Engineer: What makes this site hard? The target is an IrrE N-terminal-like domain-containing protein from Lentilactobacillus, and the binder is a nanobody.

Target sequence: MHDLIKNTIKTMIRRYGTADPFVIAEKLNIDVRWVNFGERPFGKTFYDEHAPVVMLNKSLKYKPQRYFTLAHEIGHVVMHADLNGYYTGRLSYGPLELQASEFASGLLALLYVEENGVGPEYRSDLVHAYGYPEE
Starting nanobody: EVQLQASGGGLVQPGGSLRLSCAASGILFSEYVVSWYRQAPGKQREVVATIFGRDYTNYQDSVEGRFTISRDMAKNTVYLQMNSLKPEDTAVYFCNADTGTVVDVEYWGQGTQVTVSS

Here is the predicted structure of the unmutated complex.
Amino acid sequence: MHDLIKNTIKTMIRRYGTADPFVIAEKLNIDVRWVNFGERPFGKTFYDEHAPVVMLNKSLKYKPQRYFTLAHEIGHVVMHADLNGYYTGRLSYGPLELQASEFASGLLALLYVEENGVGPEYRSDLVHAYGYPEE
Amino acid sequence: EVQLQASGGGLVQPGGSLRLSCAASGILFSEYVVSWYRQAPGKQREVVATIFGRDYTNYQDSVEGRFTISRDMAKNTVYLQMNSLKPEDTAVYFCNADTGTVVDVEYWGQGTQVTVSS
């Protein structure tokens, strides 16, 4: 995981007192909306008059994937904030997606420790708890 | 009382166009995630197009490039412009307004029939 991503996660947890992405979104004043997109995408980030909005697929509302998806979108808000439009309307540019996924992975691993008092023993623990992509 | 009034359906030939309207009373569409859904006979209701905020729109892959969702803030009305219609677009179309928050407040309009047939 890149130093920039590690430092961003550390700063956020120090500032907000938790790794929970739903709490972090609230403290960042991100407008989180549940929207029916059909099967895909799982989430989108855009700016409405300079205010960040994260839309989560309504199909994920009671699934562990809601965690990974929201954490991924927060990664876009924190690291990729930009008004030029390359990723706010279509967040499919590979390097930016990798950074957002690395951010989500790092953040939610820390949430696991926060909620369980111990680190995850297997990747499957994170898949089950927070909807990490399967390898 | 909240009411969504969907209109503008009809019979058209393949390649034709229709414009659906959904007018709201009792709520302001500007505060809601507003969507058009459709339901073909024997199929599940599916989302077709969504509008939120100033400029956010989203489309089902099968209609992207042919359908356009838009709104008129002054009339509190959302539109679905449907161009290059295909027989597969035949369905009852419904408008929906959803807060999109954890408090699941949702309103549905009555359906309007769209039939695309020679």

Analyst: The site mixes greasy and charged surface. Target residues Val35, Phe37, Phe46 and Met55 want hydrophobic cover, while Arg33, Lys44, Lys58 and Lys61 crowd positive charge around them. A binder has to bury the first group without pushing more positive charge against the second. In the starting model, the nanobody's CDR1 and CDR2 mostly address the greasy part, and CDR3 addresses Arg33, Trp34 and the lysines. Numbers run sequentially along each chain, not by an antibody scheme. The structures and the effects alike come from a prediction model's view of the interface, and no experiment has confirmed them.

Engineer: Take the start as the template. The first mutant is F52Y/V102E. In CDR2, the binder's Phe52 packs against target residues Arg33, Phe46, Val53 and Met55. In CDR3, Val102 has no steady contact. Could this pair weaken the interaction?

Analyst: Unlikely; it is predicted to strengthen it, and the mutant becomes the template. Tyr52 keeps its packing on Arg33, Val53 and Met55 and adds hydrogen bonds to the target's Asp31 and Arg33, while Glu102 hydrogen-bonds to Trp34. Both replacements bring polar groups that find partners, which may explain the gain, but their shares can't be separated.

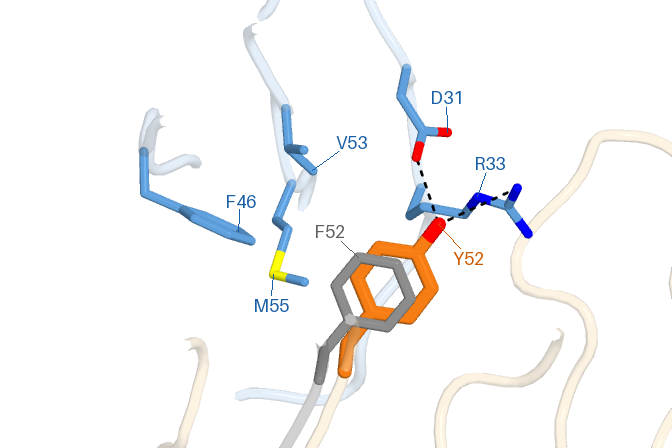
Close-up of F52Y, with the old side chain gray, the new one orange and target residues Asp31, Arg33, Phe46, Val53 and Met55 in blue. Only one of the repeated predictions is pictured each time, with dashes for its possible hydrogen bonds; the text goes by what most predictions agree on, which may be fewer bonds.

Engineer: Next is V33N/Y52L. The binder's Val33, in CDR1, packs on target Arg33 and Val35, and Tyr52 makes the contacts you just described. Rank it against the template: which is predicted to bind more strongly?

Analyst: The template, by a large predicted margin. Asn33 has only a marginal touch on the target's Trp34 and Val35. Leu52 packs on Val35, Phe46 and Met55 but loses the hydrogen bonds, and the whole pose shifts, costing binder Arg54 its packing on target Glu49. Probably a polar Asn suits the greasy spot by Val35 poorly, and Leu has no hydroxyl to replace Tyr's.

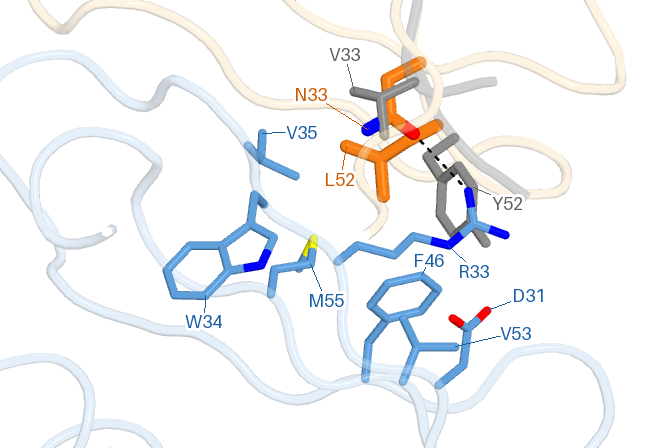
Close-up of Y52L and V33N, with target residues Asp31, Arg33, Trp34, Val35, Phe46, Val53 and Met55.

Engineer: Now Y56E/T101L. In CDR2, the binder's Tyr56 lies against target Phe37, Lys44, Phe46 and Met55. In CDR3, Thr101 hydrogen-bonds to Lys61 through its backbone. Is this mutant worth synthesizing if my goal is tighter predicted binding?

Analyst: No, it is predicted to bind far worse. The model can't place the mutant reliably, so there are no new contacts to read. A likely factor is Glu56: it could answer Lys44's charge, but it would also put a charge among Phe37, Phe46 and Met55. What Leu101 contributes is unclear.

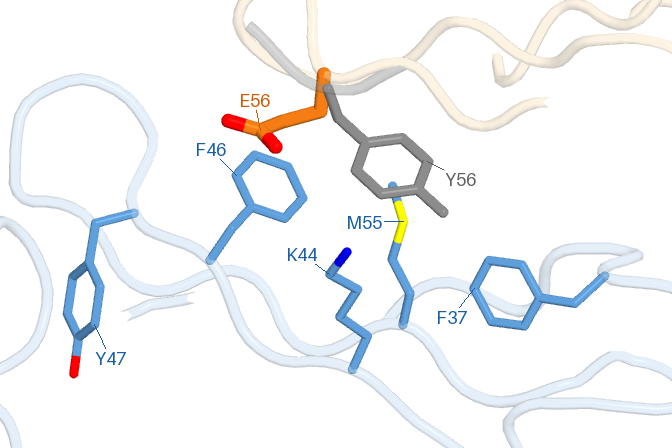
Close-up of Y56E, the variant laid onto the earlier design's pose, with target residues Phe37, Lys44, Phe46, Tyr47 and Met55.

Engineer: I need a binder at least as good as the template. Does R54Q/G100H clear that bar? The binder's Arg54 hydrogen-bonds to target Asp48 through its backbone, and its side chain packs on Glu49 and forms a salt bridge with it. Gly100, in CDR3, shares a backbone-to-backbone hydrogen bond with Trp34.

Analyst: No, it is predicted to fall far short, again without a trustworthy pose. Gln is neutral, so it can't keep the salt bridge with Glu49, and His puts a bulky side chain where glycine has none. Either could plausibly hurt; the pair doesn't say which does.

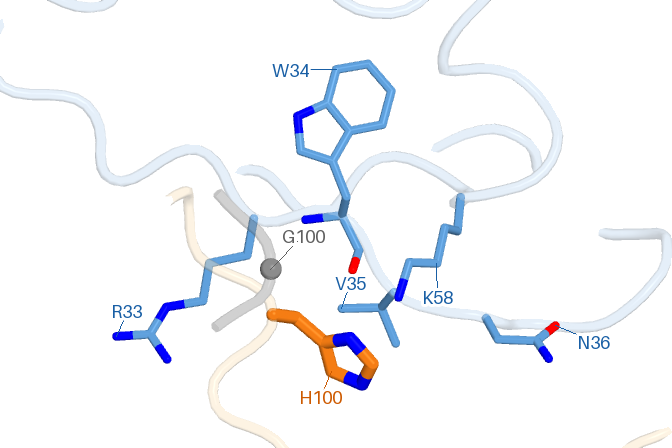
Close-up of G100H, with target residues Arg33, Trp34, Val35, Asn36 and Lys58.

Engineer: Then Y52H/T99I. Tyr52 still holds Asp31 and Arg33 by hydrogen bonds and packs on Arg33, Val53 and Met55. Thr99, in CDR3, hydrogen-bonds to Arg33 through its backbone. Should this be considered a gain-of-binding mutant?

Analyst: No, it is expected to lose binding, and heavily. The interface isn't resolved with any confidence. His52 is smaller than Tyr and lacks its phenol, which may matter, but the contacts don't settle the cause.

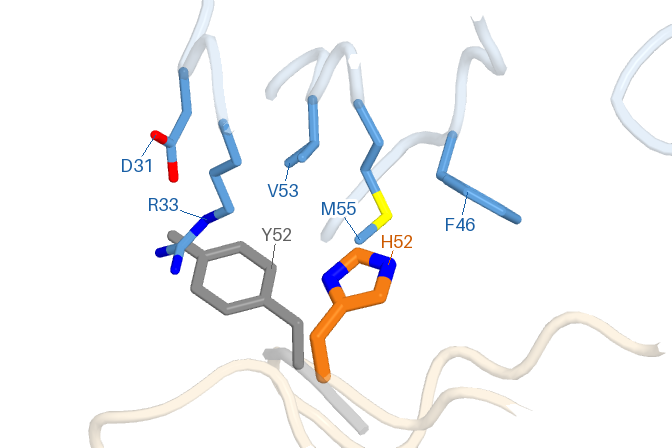
Close-up of Y52H, with target residues Asp31, Arg33, Phe46, Val53 and Met55.

Engineer: Try Y52R/Y56F. It replaces the same Tyr52, and also Tyr56, which covers Phe37, Lys44, Phe46 and Met55. Relative to the template, is it predicted to raise or lower binding?

Analyst: The prediction is that it lowers it, though less drastically than the last few. Phe56 keeps all of Tyr56's contacts, and the binder's Val47 gains packing on Phe37. Arg52 packs on Phe46 and Met55 and pairs with Asp48, but it sits close to the target's Arg33. Binder Arg54 loses Glu49, and Glu106 loses its salt bridge with Lys58. Like charges meeting at Arg33 are a plausible part of the cost.

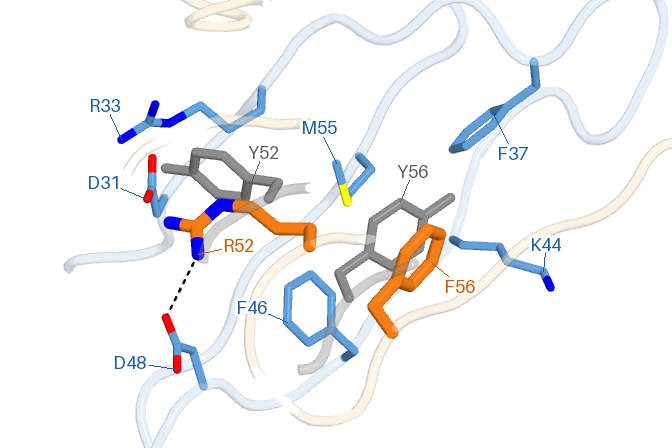
Close-up of Y52R and Y56F, with target residues Asp31, Arg33, Phe37, Lys44, Phe46, Asp48 and Met55.

Engineer: The next mutant is V33W/T101E. Val33 packs on target Arg33 and Val35, and Thr101 has its backbone hydrogen bond to Lys61. Could these replacements weaken the interaction?

Analyst: Yes, the model expects them to weaken it severely, and it settles on no dependable pose. Trp is far larger than Val, so crowding in CDR1 is possible. Glu101 should in principle like the nearby lysines, so charge alone doesn't explain the result.

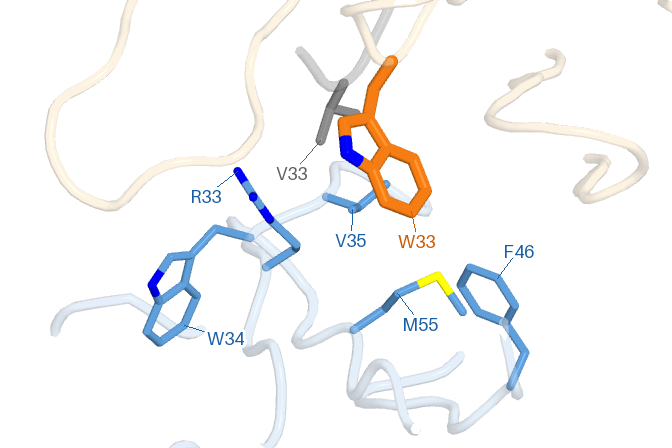
Close-up of V33W, with target residues Arg33, Trp34, Val35, Phe46 and Met55.

Engineer: Now T99V/T101L, two nearby positions in CDR3. Both threonines hydrogen-bond through their backbones, Thr99 to Arg33 and Thr101 to Lys61. Rank the mutant against the template.

Analyst: The template is predicted to bind far more strongly. The mutant's placement is too uncertain to read contacts from. Backbone hydrogen bonds don't strictly need a threonine side chain, so the contacts leave this loss unexplained. Two greasy side chains beside Arg33 and Lys61 may simply be a poor match in polarity.

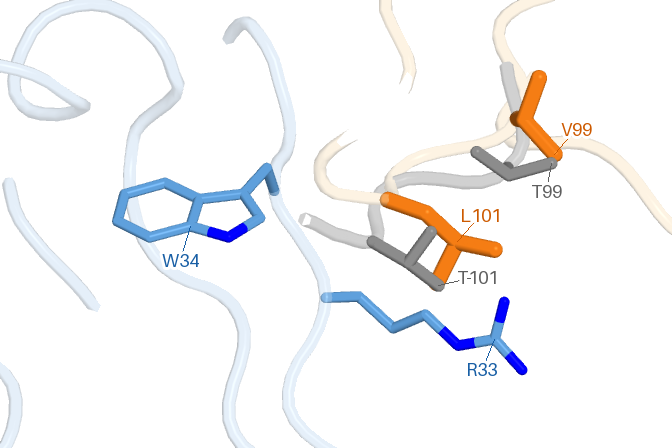
Close-up of T101L and T99V, with target residues Arg33 and Trp34.

Engineer: Consider V33F/Y56F. Val33 touches target Arg33 and Val35; Tyr56 packs on Phe37, Lys44, Phe46 and Met55. Is it worth synthesizing, if tighter predicted binding is the aim?

Analyst: Yes, likely worth it: predicted binding improves, and this mutant is the new template. Phe33 keeps Val33's contacts and adds Met55, while Phe56 retains all four of its own. Val47 now packs on Phe37, and the binder's Asp104 forms a salt bridge with Lys58. In exchange, Tyr52 gives up its hydrogen bond to Asp31 and its packing on Arg33 and Val53. The larger hydrophobic side chain at 33 probably helps, though the two replacements are not tested apart.

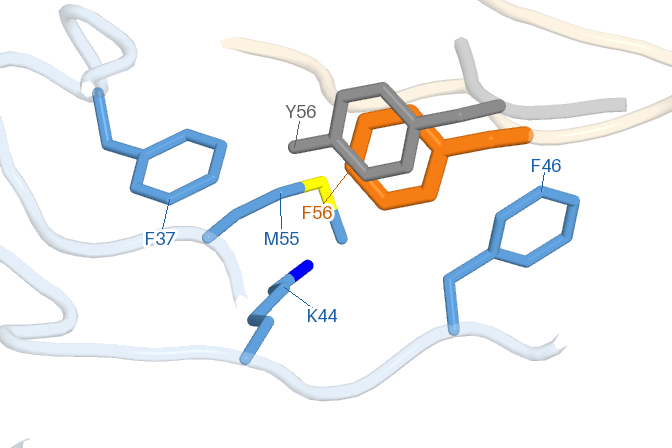
Close-up of Y56F, with target residues Phe37, Lys44, Phe46 and Met55.

Engineer: From that template, F56V/E106H. Phe56 packs on Phe37, Lys44, Phe46 and Met55, while Glu106 now makes only slight contact with Lys58. Does the mutant at least match the template?

Analyst: No, it falls far short in the prediction. Val56 reaches only Phe46 and Met55, His106 touches Lys58 as lightly as Glu106 did, and the pose moves. The binder's Asn58 also loses its hydrogen bond to Lys44. Val is likely too small to cover what Phe covers.

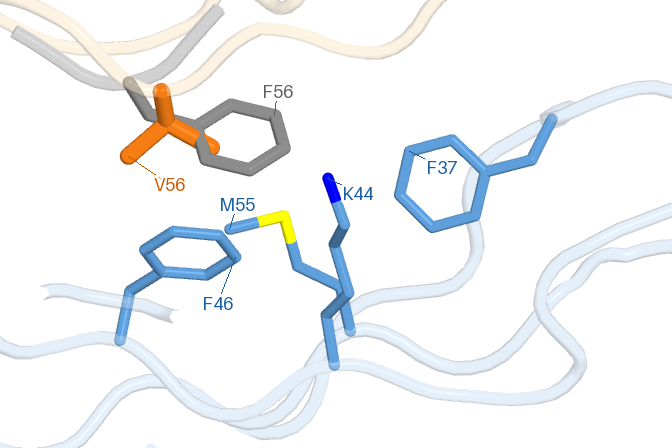
Close-up of F56V, with target residues Phe37, Lys44, Phe46 and Met55.

Engineer: Next, Y52G/D104E. In this template Tyr52 packs on Phe46, and Asp104 forms a salt bridge with Lys58. Should it be considered a gain-of-binding mutant?

Analyst: No, a large loss is predicted. Gly52 has no steady contact. Glu104 switches its salt bridge from Lys58 to Lys61, and Arg54 regains packing on Glu49. Since a negative charge at 104 still finds a lysine, the missing side chain at 52 is the likelier problem, but that remains an inference.

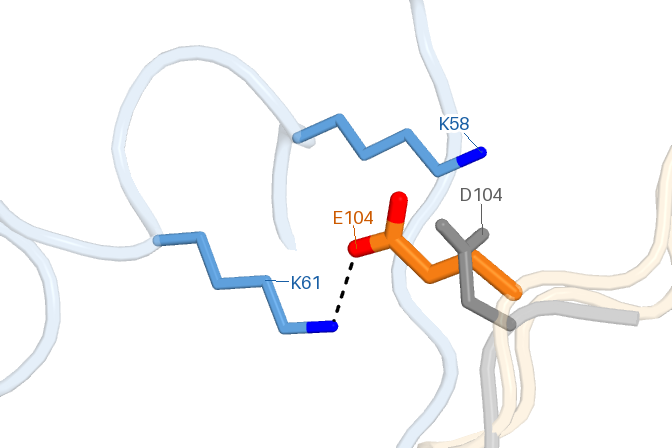
Close-up of D104E, with target residues Lys58 and Lys61.

Engineer: Then F33V/D104P. Phe33 packs on target Arg33, Val35 and Met55; Asp104 pairs with Lys58. Is the predicted effect on binding a rise or a drop?

Analyst: Neither; it would likely leave binding about unchanged, so the template stays. Val33 keeps only Val35, and Pro104 just grazes Lys61. Meanwhile Tyr52 regains its hydrogen bond to Asp31 and its packing on Met55, and Glu102 adds a backbone hydrogen bond to Lys61. The new contacts may offset the lost ones.

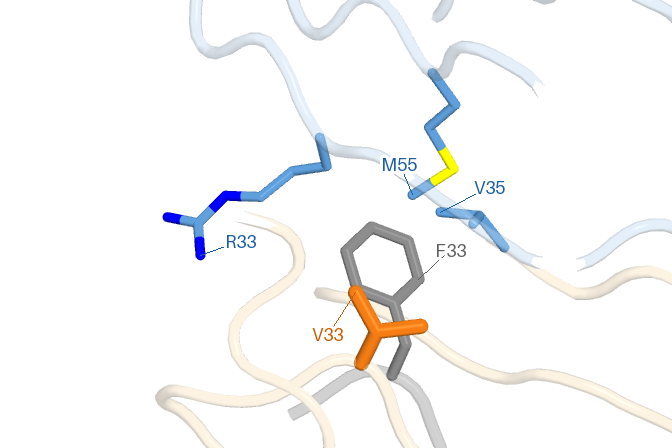
Close-up of F33V, with target residues Arg33, Val35 and Met55.

Engineer: Now F56I/G100D. Phe56 still covers Phe37, Lys44, Phe46 and Met55, and Gly100 still pairs backbone to backbone with Trp34. Could this mutant weaken the interaction?

Analyst: Yes, very markedly according to the model, which finds no reliable arrangement for it. Ile is greasy but not aromatic, so it may cover the patch less well than Phe. Asp100 arrives at the same time, so the blame can't be assigned.

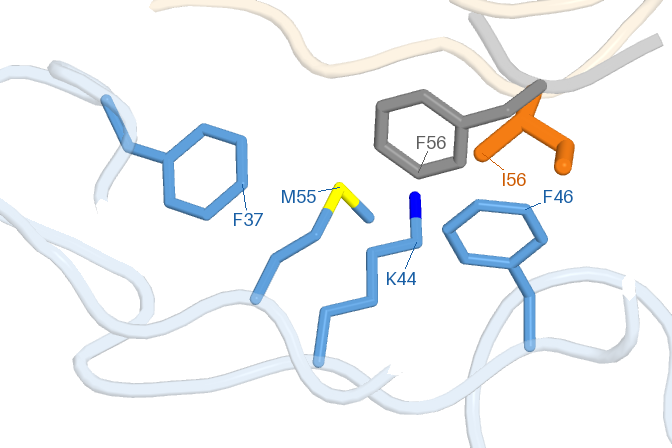
Close-up of F56I, with target residues Phe37, Lys44, Phe46 and Met55.

Engineer: Rank Y52R/G100T against the template. Tyr52 packs on Phe46, and Gly100 has its backbone pairing with Trp34.

Analyst: The template comes out far stronger in the prediction. Thr100 keeps the backbone hydrogen bond and even packs on Arg33, Trp34 and Val35. Arg52, however, loses Phe46 and sits near the target's Arg33, so repulsion between like charges is a reasonable suspect.

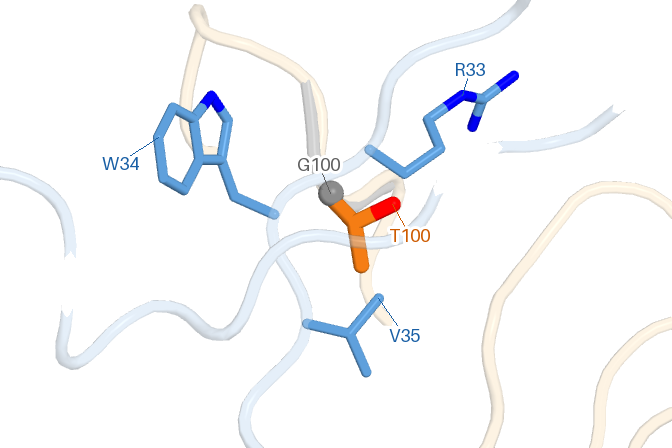
Close-up of G100T, with target residues Arg33, Trp34 and Val35.

Engineer: What about Y52W/G100D, replacing the same two residues with the same starting contacts? Is it worth synthesizing in the hope of tighter predicted binding?

Analyst: No, it is predicted to bind far worse. No pose can be trusted here, so the contacts don't explain the result. Trp52 stays aromatic but is bulkier and lacks Tyr's hydroxyl, and Asp100 adds a charged side chain where glycine has none.

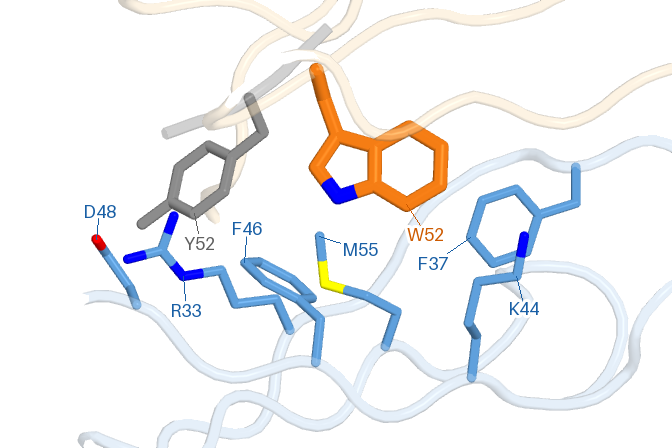
Close-up of Y52W, with target residues Arg33, Phe37, Lys44, Phe46, Asp48 and Met55.

Engineer: Next, F33I/F56Y. Phe33 packs on target Arg33, Val35 and Met55, and Phe56 on Phe37, Lys44, Phe46 and Met55. I need something at least as good as the template; does it qualify?

Analyst: No, the prediction puts it below the template, by a plain rather than a large step. Ile33 loses Met55, Tyr56 loses Phe37, and Val47 loses Phe37 as well. Tyr52 regains Asp31, Arg33 and Met55, but apparently not enough to compensate. Reduced hydrophobic cover over Phe37 and Met55 is the likely reason.

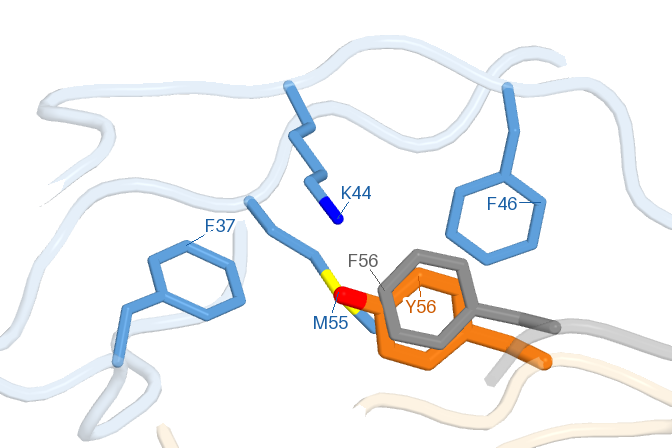
Close-up of F56Y, with target residues Phe37, Lys44, Phe46 and Met55.

Engineer: Then F56Y/D98K. Phe56 has its usual four contacts, and Asp98, in CDR3, forms a salt bridge with Lys58. Should this count as gain-of-binding?

Analyst: No, it is predicted to lose binding badly, with no pose worth interpreting. Lys98 would swap an attraction to Lys58 for a repulsion, which is the likelier culprit, since Tyr56 also appears in designs with well-defined interfaces.

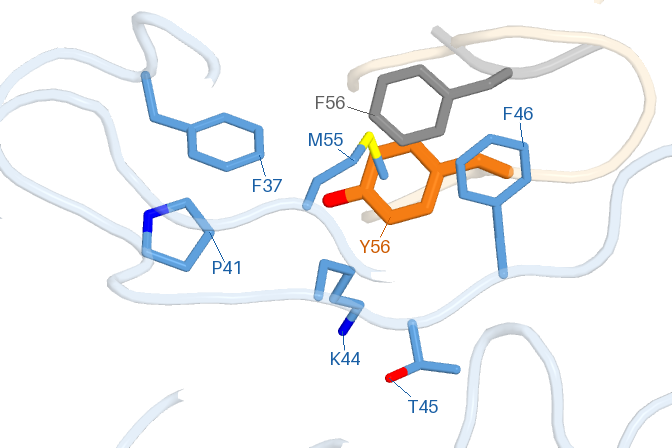
Close-up of F56Y, with target residues Phe37, Pro41, Lys44, Thr45, Phe46 and Met55.

Engineer: And T50I/V103P? The binder's Thr50, in CDR2, only brushes target Val35 and Asn36, and Val103, in CDR3, has no steady contact. Relative to the template, is it predicted to raise or lower binding?

Analyst: The prediction is that it raises it, and the mutant becomes the template. Ile50 packs on Phe37. Pro103 still touches nothing steadily, but its neighbor Glu102 now packs on Trp34 and Lys61. A greasier side chain facing Phe37 fits the gain, though Pro103 may contribute indirectly.

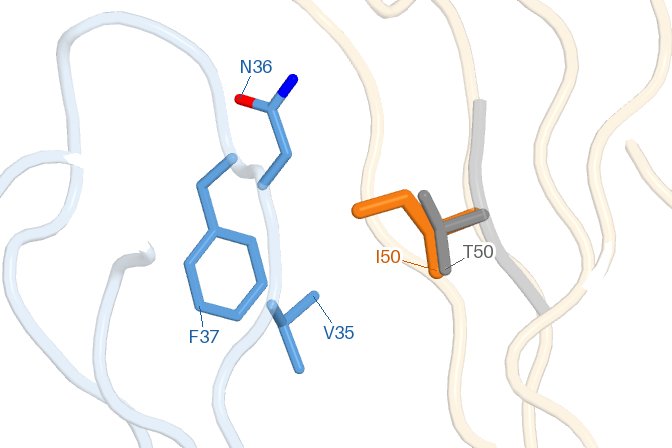
Close-up of T50I, with target residues Val35, Asn36 and Phe37.

Engineer: So which design finishes as the overall best?

Analyst: This last one. It combines F52Y, V102E, V33F, Y56F, T50I and V103P, and is predicted to bind far better than the start.

Final nanobody: EVQLQASGGGLVQPGGSLRLSCAASGILFSEYFVSWYRQAPGKQREVVAIIYGRDFTNYQDSVEGRFTISRDMAKNTVYLQMNSLKPEDTAVYFCNADTGTEPDVEYWGQGTQVTVSS

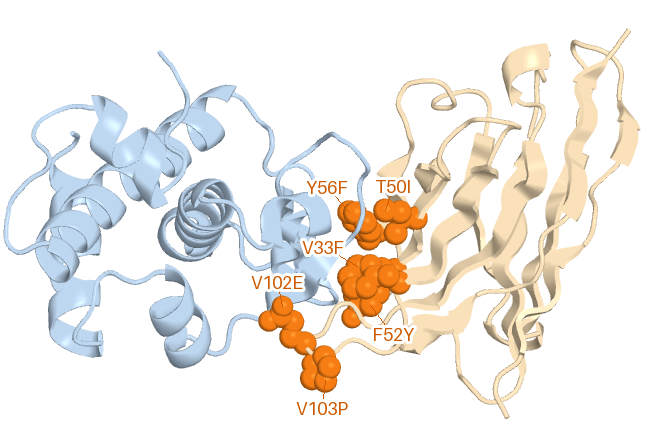
The whole final complex, with the target pale blue, the binder pale orange and the side chains that differ from the start as orange spheres.

Engineer: What does this target want from a binder, then?

Analyst: The predictions favor greasy cover in the middle and negative charge toward the lysines. Position 56 carries the cover over Phe37, Lys44, Phe46 and Met55, and it wants an aromatic: Phe or Tyr appears in every design that holds up, while Glu, Val and Ile each come with a large predicted loss. Ile50 adds to the cover at Phe37. Position 33 favors a hydrophobic side chain. Phe is in the best design, but Val with a change at 104 scores about level, so Phe isn't strictly required; Asn and Trp appear only in mutants predicted to be much weaker.

Engineer: And position 52?

Analyst: Tyr looks best there, able to pack and to hydrogen-bond to Arg33. Leu, His, Arg, Gly and Trp all sit in mutants predicted to be weaker, always with a second replacement, so the preference is consistent but not isolated. Arg carries the clearest warning, because it lands near the target's own Arg33.

Engineer: What should CDR3 keep?

Analyst: The predictions favor keeping acids that face the lysines: Asp98 toward Lys58 and Glu102 toward Lys61. Asp104 also pairs with Lys58, but seems more negotiable, since the mutant with Pro there holds level. Keep Gly100, as His, Asp and Thr all accompany large predicted losses. Leave Thr99 and Thr101 alone too, though every test of them carries another change. Above all, avoid placing a charge in the greasy patch or adding positive charge beside Arg33 and Lys58.